# Side-chain replacements in an antibody Fv against a bacterial carrier domain

The starting design was an antibody Fv set against a mostly helical surface of a carrier domain-containing protein from Pseudomonadota.

Target: MNANQISQIAASVLYLDDVSAIDTGKSLFKEYGMSSLDFVDFTYELKAAANKEFDPDQLWPINTMMNNPSFYAAGAWTDEGRAELVRLFDGHASVPTAPGAEELYALFSVGYVEHRLRAL

Starting design: VH: QVQLVESGPGRVKPSQTLSLTCTVSGDSLAKQPAAYNWIRQPAGKELEWIGRIFDSGLTDYNPSLKSRVTISVDRSKNEFSLTLNSVTAADTAVYFCGRRVKNSIVDYWGQGTLVTVSS VL: AIQMTQSPSTLSASVGDRVTITCRASQDVYNILAWYQQKPGKAPKLLIYDASSLASGVPTRFSGSGSGTEFTLTISSLQPDDFASYYCQQLYDGYTFGRGTKVEIK

The two are predicted to dock like this:
């Protein structure tokens, strides 16, 4: 799937009249106010359009990674966890040195989704 | 306030097509971009999501029903519809239509309509 | 598909009682869970979304808790208007409902 197709789905589930309002580099969570329910709707529509099987946690694995003590412990990313974050965003975005959840959620863009869907 | 009313035949013969229309009326919220859902409830059983359509025309359907279901919307008439092909007695249920608008977490639902599949 | 196991199926209670209904998911659904109230012959009404967030216009005697696979709907002091059926729904993947809990007058 290309960025234009992903943007059309994003605009649909975010109830936007004009797909041109989607900046493929801006966060769907932060800049466009995607709620948890919108995200689930978005994931469901992406699965249908891409004809692929994955769940919402595979599209955006940050919460699962933060619940894995090998990746995230004592309120901080481990070296292994940061390496996994770098792999997740490799070829798309730079990962902050010690990212908080809000900084990571800022990376959930149409561009990220296009990148992630190639690995799924 | 926004109101939804289901309409269609109360009885459908086995192997035929069930067709329902939901009419949306009310204040300015009826004109906002929305998503439209159909759910059903067989007597004494759980609610089942049938599918949805967004105003963009984007659709998705419950996988168990997908081969038989079509949902469409006509914004010029403030209507959306459900078509379910090849019905059996298992499709006897109360059918509810629902609408969710931008920035709303709550769907507006109709009162439901009973459809009985019988000879 | 994610299955939702809801208990009890029927609950008898008096006005003023604290009522607790549970819902178990067959796999982790995080907090992507809703609770609905349904009265006979009426459409379901959303009570709780995101496991614990109260929907607009819903009385504060309703509350939700839980995450992952175990969820609870609580009515702190049952009122006459609360005799109804209650359903959980996961929206994490594939939208499935529990079988419901009917709350009846004792």

Binder residues are marked heavy or light and numbered sequentially along each chain, not by an antibody numbering scheme. Nothing was measured in a lab: the structures were computed, and each effect was judged from the predicted interface.

Heavy P33, A35, F54 and K102 gathered around Y15, a loop residue of the target. CDR-H2 ran from target S12 and V13 across to a helix bearing D41, Y44 and E45, where heavy R52 formed salt bridges with both acids. Heavy R100 and light L91 lay against target L37. Light Y95 hydrogen-bonded to target D41, light D93 paired with target K47, and light Y92 and Y30 reached target P56 and D57, respectively.

1. The predicted outcome of heavy R52G was a large loss of binding to the target. In CDR-H2, the arginine had rested against target D41 and paired its positive charge with D41 and E45. Glycine has no side chain to reach either acid, and the variant could not be placed on the target with confidence. Leaving this acidic patch without its partner was the likely cost. The starting design remained the running best.

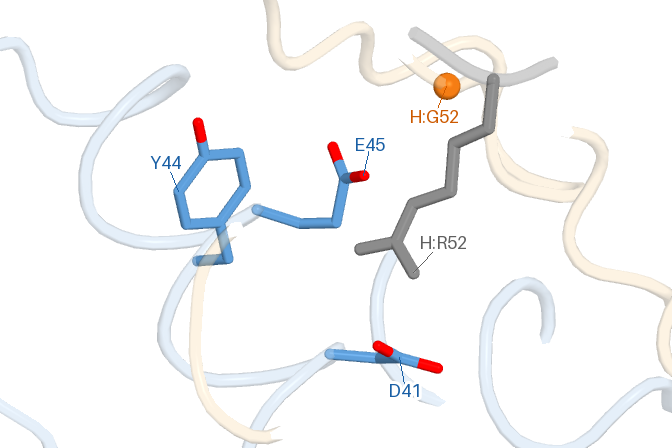
Heavy R52G laid onto the earlier design's pose beside target D41, Y44 and E45, with the old side chain in gray, the new one in orange and target residues in blue. In every panel, a dashed line is a polar contact in that particular model; the description keeps to bonds found in a majority of the models.

2. In terms of predicted binding, light I32K made the binder inferior to the running best. This CDR-L1 isoleucine had only grazed target S36 and V40, yet with lysine no reliable binding arrangement emerged. A long, charged side chain may have been a poor neighbor for the nonpolar valine, though such faint contacts left the cause uncertain. The isoleucine stayed.

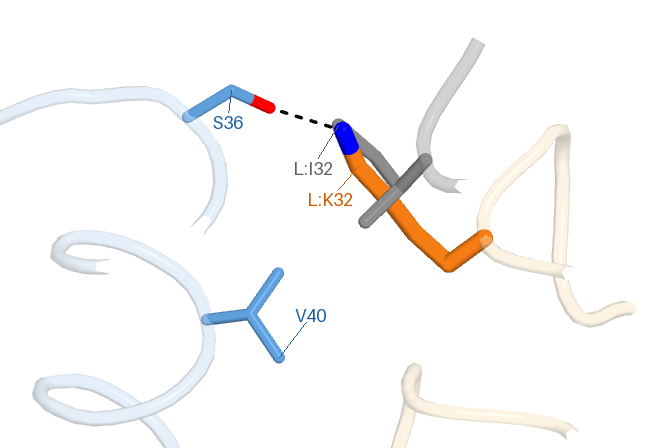
Light I32K with target S36 and V40.

3. Binding-wise, the heavy L29S variant was predicted to be improved. Neither the leucine nor the serine at this CDR-H1 position made lasting contact with the target. Elsewhere, heavy R52 stopped packing against target D41 but kept its salt bridges. The contacts did not explain the gain, although a smaller, polar residue might have let the loop settle differently. The replacement was carried into the running best.

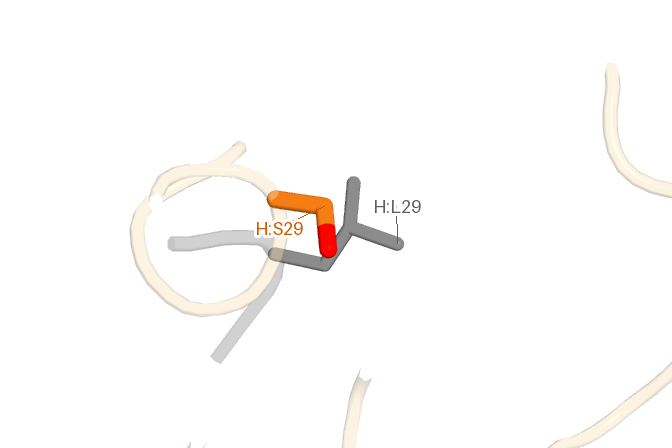
Heavy L29S, with no target residue close enough to be drawn.

4. Heavy L58Y yielded a binder that, compared to the running best, was expected to grip the target far less firmly. The CDR-H2 leucine had nestled against target S12 and E45, which lie on different helices. With tyrosine, the modelled complex became unreliable. A rigid ring tipped with a hydroxyl may have been too bulky for a space that leucine filled. Leucine was retained.

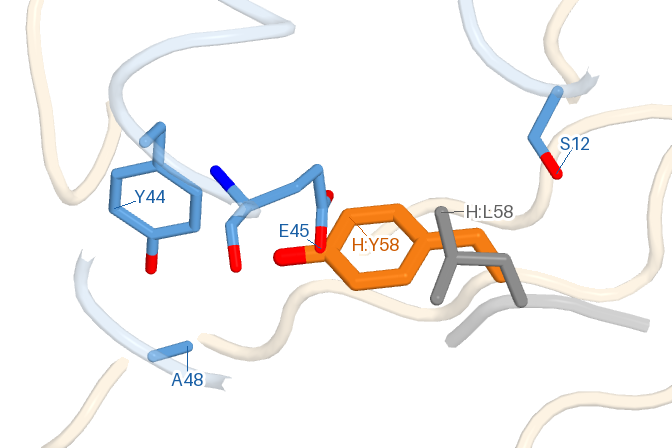
Heavy L58Y laid onto the earlier design's pose, with target S12, Y44, E45 and A48.

5. Next came heavy R52E, which was predicted to hurt binding severely. The arginine's salt bridges had tied CDR-H2 to target D41 and E45, whereas the glutamate variant had no dependable position on the target. Reversing the charge would both remove an attraction and crowd a further carboxylate into an acidic patch, so repulsion was a plausible cause. The variant was dropped.

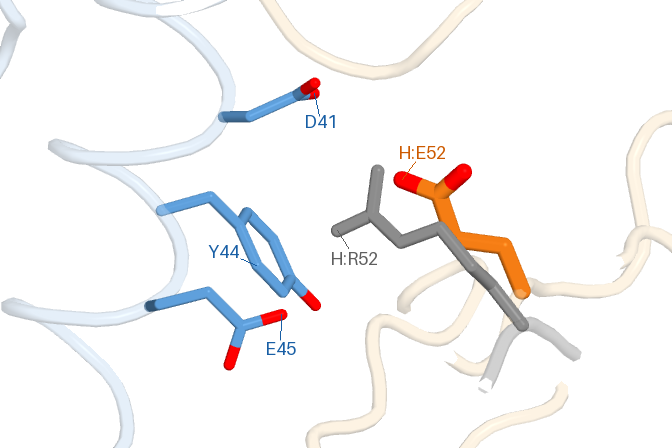
Heavy R52E with target D41, Y44 and E45.

6. For light L91W, the computed outcome was a loss of binding. Leucine in CDR-L3 had packed against target L37, a good match of two aliphatic side chains. Tryptophan, despite its size, only brushed target L37 and V40. A salt bridge that the running best made between heavy R75 and target D17 also disappeared. The broad ring probably fitted less snugly and may have shifted the Fv. The running best kept its leucine.

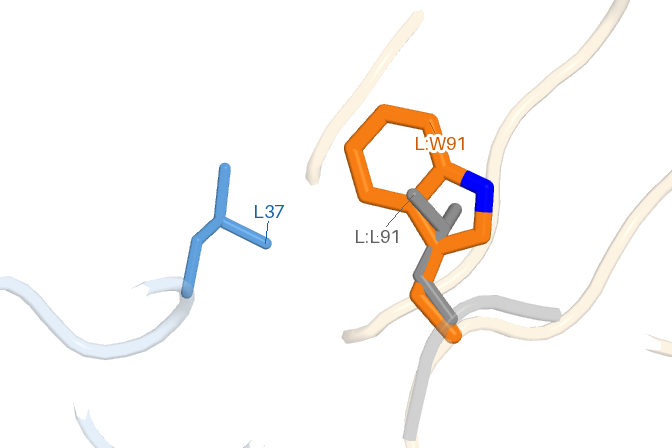
Light L91W with target L37.

7. As far as predicted binding went, heavy R52Y left the binder on par with the running best. The salt bridges to target D41 and E45 gave way to a hydrogen bond from tyrosine to D41. Heavy F54 gained packing against target D41, and heavy L58 against target I9. Meanwhile heavy S56 and light Y30 lost their packing on target S12 and D57, respectively, and heavy D60 no longer sat close to the like charge of target E45.

Taken with the glycine and glutamate variants, this suggested that a positive charge was dispensable if the side chain could still donate a hydrogen bond to target D41, perhaps helped by the surrounding adjustments. With no clear advantage for tyrosine, arginine stayed.

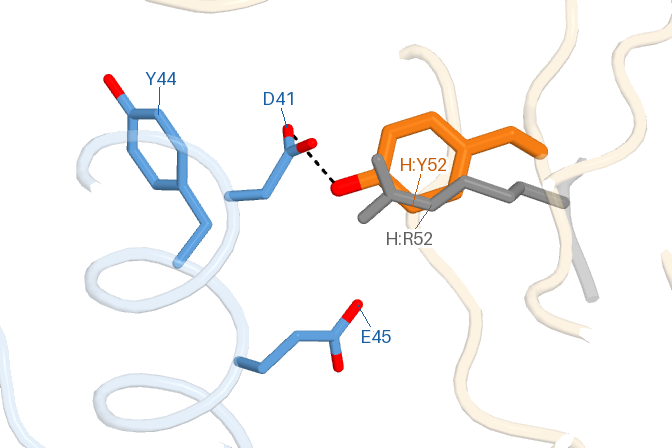
Heavy R52Y with target D41, Y44 and E45.

8. The heavy V101T variant showed improved binding in the prediction. Valine at this CDR-H3 position had made only glancing contact with target Y15, and threonine did the same, so the contacts offered no explanation. Threonine keeps valine's branched shape while trading a methyl for a hydroxyl, which might have suited the loop or the surrounding water. The replacement joined heavy L29S in the running best.

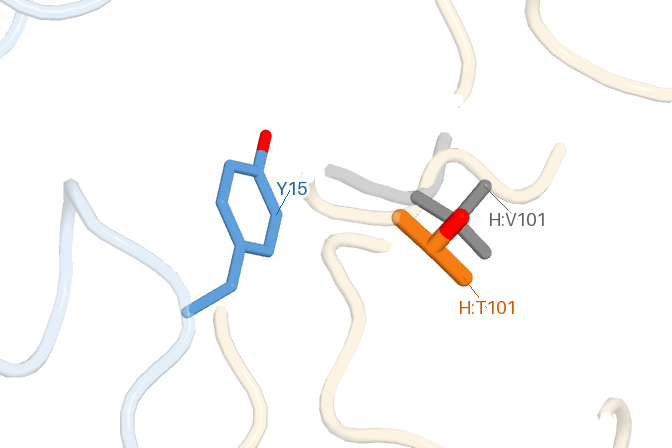
Heavy V101T with target Y15.

9. Heavy A35V gave a binder expected to hold the target less firmly than the running best did. The small CDR-H1 alanine had sat directly against target Y15, while valine only skimmed Y15 and D41. Heavy F54 left target S12 and V13 for D41, Y44 and E45, and heavy R52 lost its salt bridge to E45. The extra methyl groups seemed to disturb the seating of target Y15, with consequences that spread through CDR-H2. Alanine was kept.

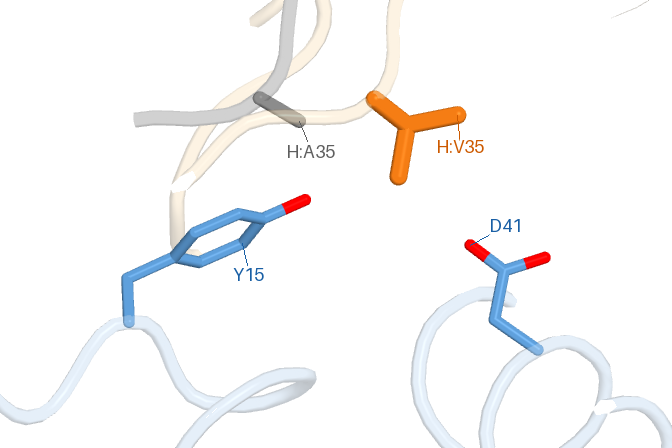
Heavy A35V with target Y15 and D41.

10. Consider heavy R100F, which greatly harmed predicted binding. In the running best, this CDR-H3 arginine hydrogen-bonded to target Y15, lay against L37 and formed a salt bridge with D41. The phenylalanine variant produced no trustworthy complex. Arginine's hydrocarbon stem and charged tip suit such a mixed surface. Phenylalanine could in principle have packed against the leucine but could supply neither polar interaction, which likely accounted for the loss. It was not adopted.

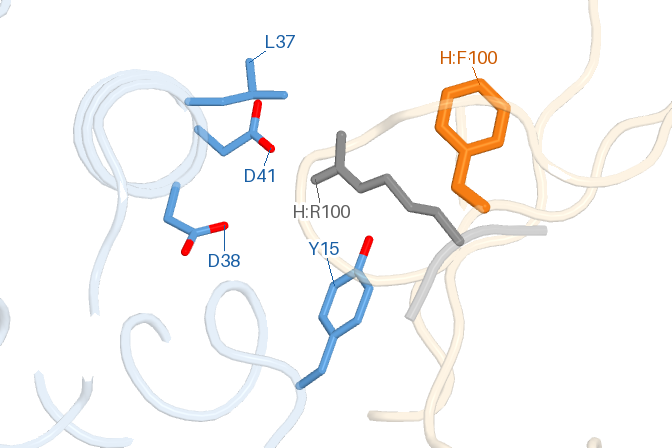
Heavy R100F with target Y15, L37, D38 and D41.

11. The modelled outcome of heavy D60R was a gain in binding. The CDR-H2 aspartate had packed against target Y44 while holding its negative charge near target E45. Arginine preserved the Y44 contact and removed that pairing of like charges. It formed no salt bridge of its own, so relief of repulsion was a reasonable explanation. Heavy F54 also picked up packing against target D41, while heavy S56 and L58 stopped packing against target S12. The replacement was carried forward alongside heavy L29S and V101T.

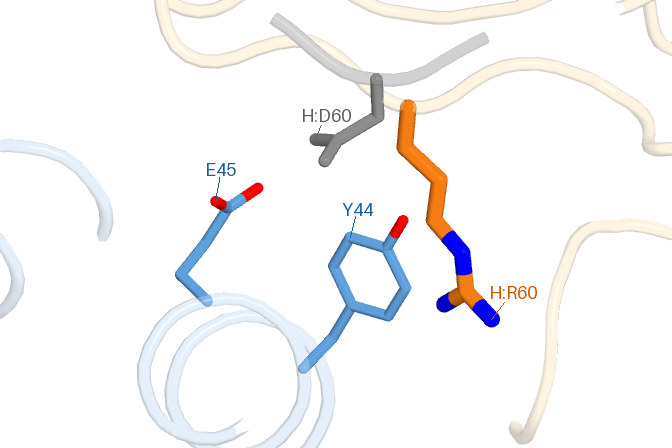
Heavy D60R with target Y44 and E45.

12. In its expected binding, the heavy S56N variant ranked below the running best. Serine and asparagine both hydrogen-bonded from CDR-H2 to target S12, so the local interaction survived. Farther away, heavy R100 lost its packing against target L37. The longer side chain may have needed a different spacing to make the same bond, though the link to that distant change was uncertain. Serine remained.

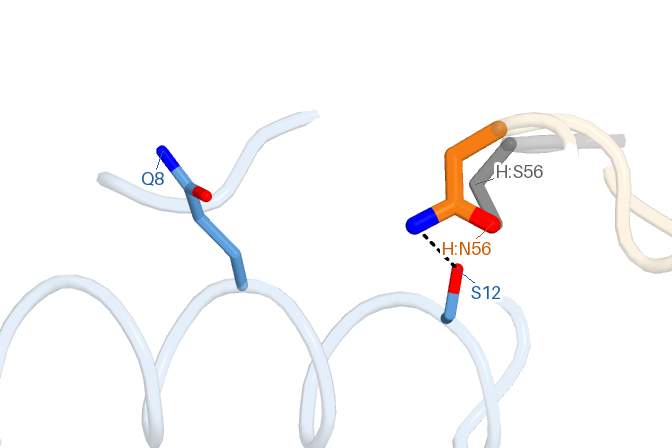
Heavy S56N with target Q8 and S12.

13. Binding-wise, the light Y92F variant was computed to be essentially unchanged. The CDR-L3 tyrosine had rested on target V40 and P56, and phenylalanine covered the same residues. Both partners are nonpolar, so the hydroxyl apparently contributed little. The running best kept its tyrosine.

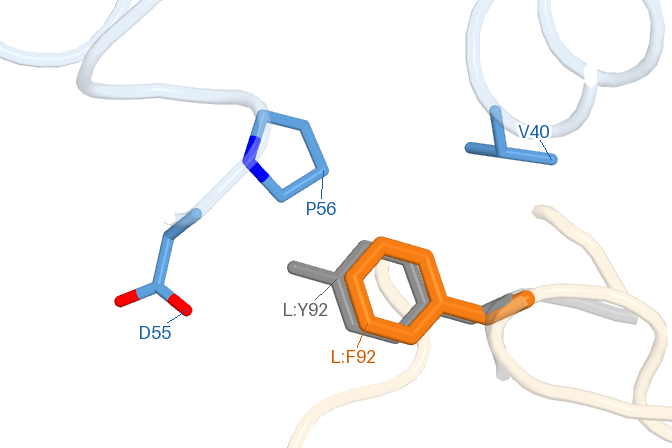
Light Y92F with target V40, D55 and P56.

14. Light Y92R yielded a binder predicted to grip the target about as firmly as the running best. Arginine gave up the ring's contact with target P56 and only just reached V40, while light N31 gained a hydrogen bond to target S36. Either that bond offset the lost packing or the packing had mattered little. With phenylalanine also tolerated, the position appeared permissive. Tyrosine was again retained.

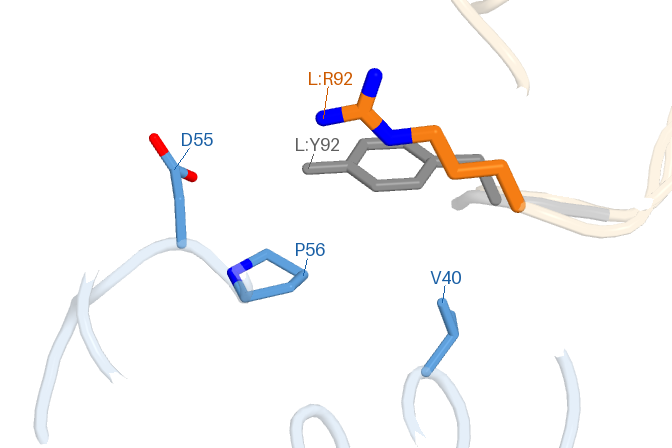
Light Y92R with target V40, D55 and P56.

The best design overall carried heavy L29S+D60R+V101T and was predicted to bind far better than the starting design, with a confidently modelled interface.

Final design: VH: QVQLVESGPGRVKPSQTLSLTCTVSGDSSAKQPAAYNWIRQPAGKELEWIGRIFDSGLTRYNPSLKSRVTISVDRSKNEFSLTLNSVTAADTAVYFCGRRTKNSIVDYWGQGTLVTVSS VL: AIQMTQSPSTLSASVGDRVTITCRASQDVYNILAWYQQKPGKAPKLLIYDASSLASGVPTRFSGSGSGTEFTLTISSLQPDDFASYYCQQLYDGYTFGRGTKVEIK

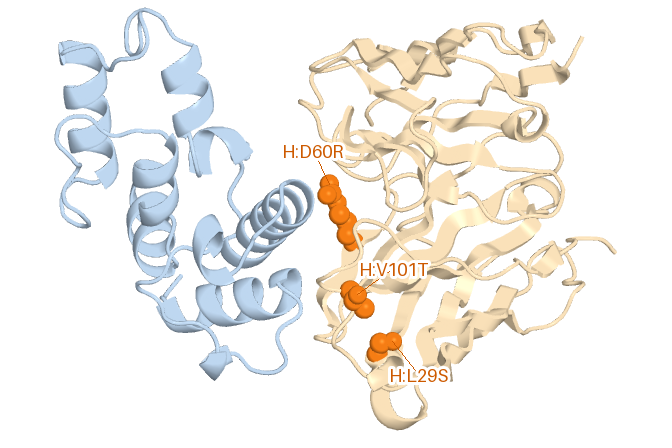
The whole final complex, with the target in pale blue, the binder in pale orange and the side chains that differ from the start as orange spheres.

For this target, the predictions favored hydrogen-bond donors and positive charge facing the acidic helix. Arginine at heavy 100 linked target D41 with Y15 and L37, and phenylalanine was no substitute. Heavy 52 called for a long donor reaching target D41, either arginine or tyrosine. Heavy 60 did better with arginine than with an acid beside target E45. In the final model, heavy K102 also paired with target D38 and bonded to the backbone of Y32 and G33, while heavy P33 and F54 lay against target Y15, though none of these positions was varied.

Around that polar center, the predictions favored modest side chains: alanine at heavy 35 against target Y15, serine at heavy 56 bonding to S12, leucine at heavy 58 by E45, leucine at light 91 on L37 and isoleucine at light 32 beside V40. Light 92 accepted either a ring or arginine, and serine at heavy 29 and threonine at heavy 101 were preferred for reasons the contacts did not reveal. The changes to avoid, by these predictions, were placing acids near target D41 and E45, removing the donors that reached D41, and adding bulk where a smaller residue already fitted.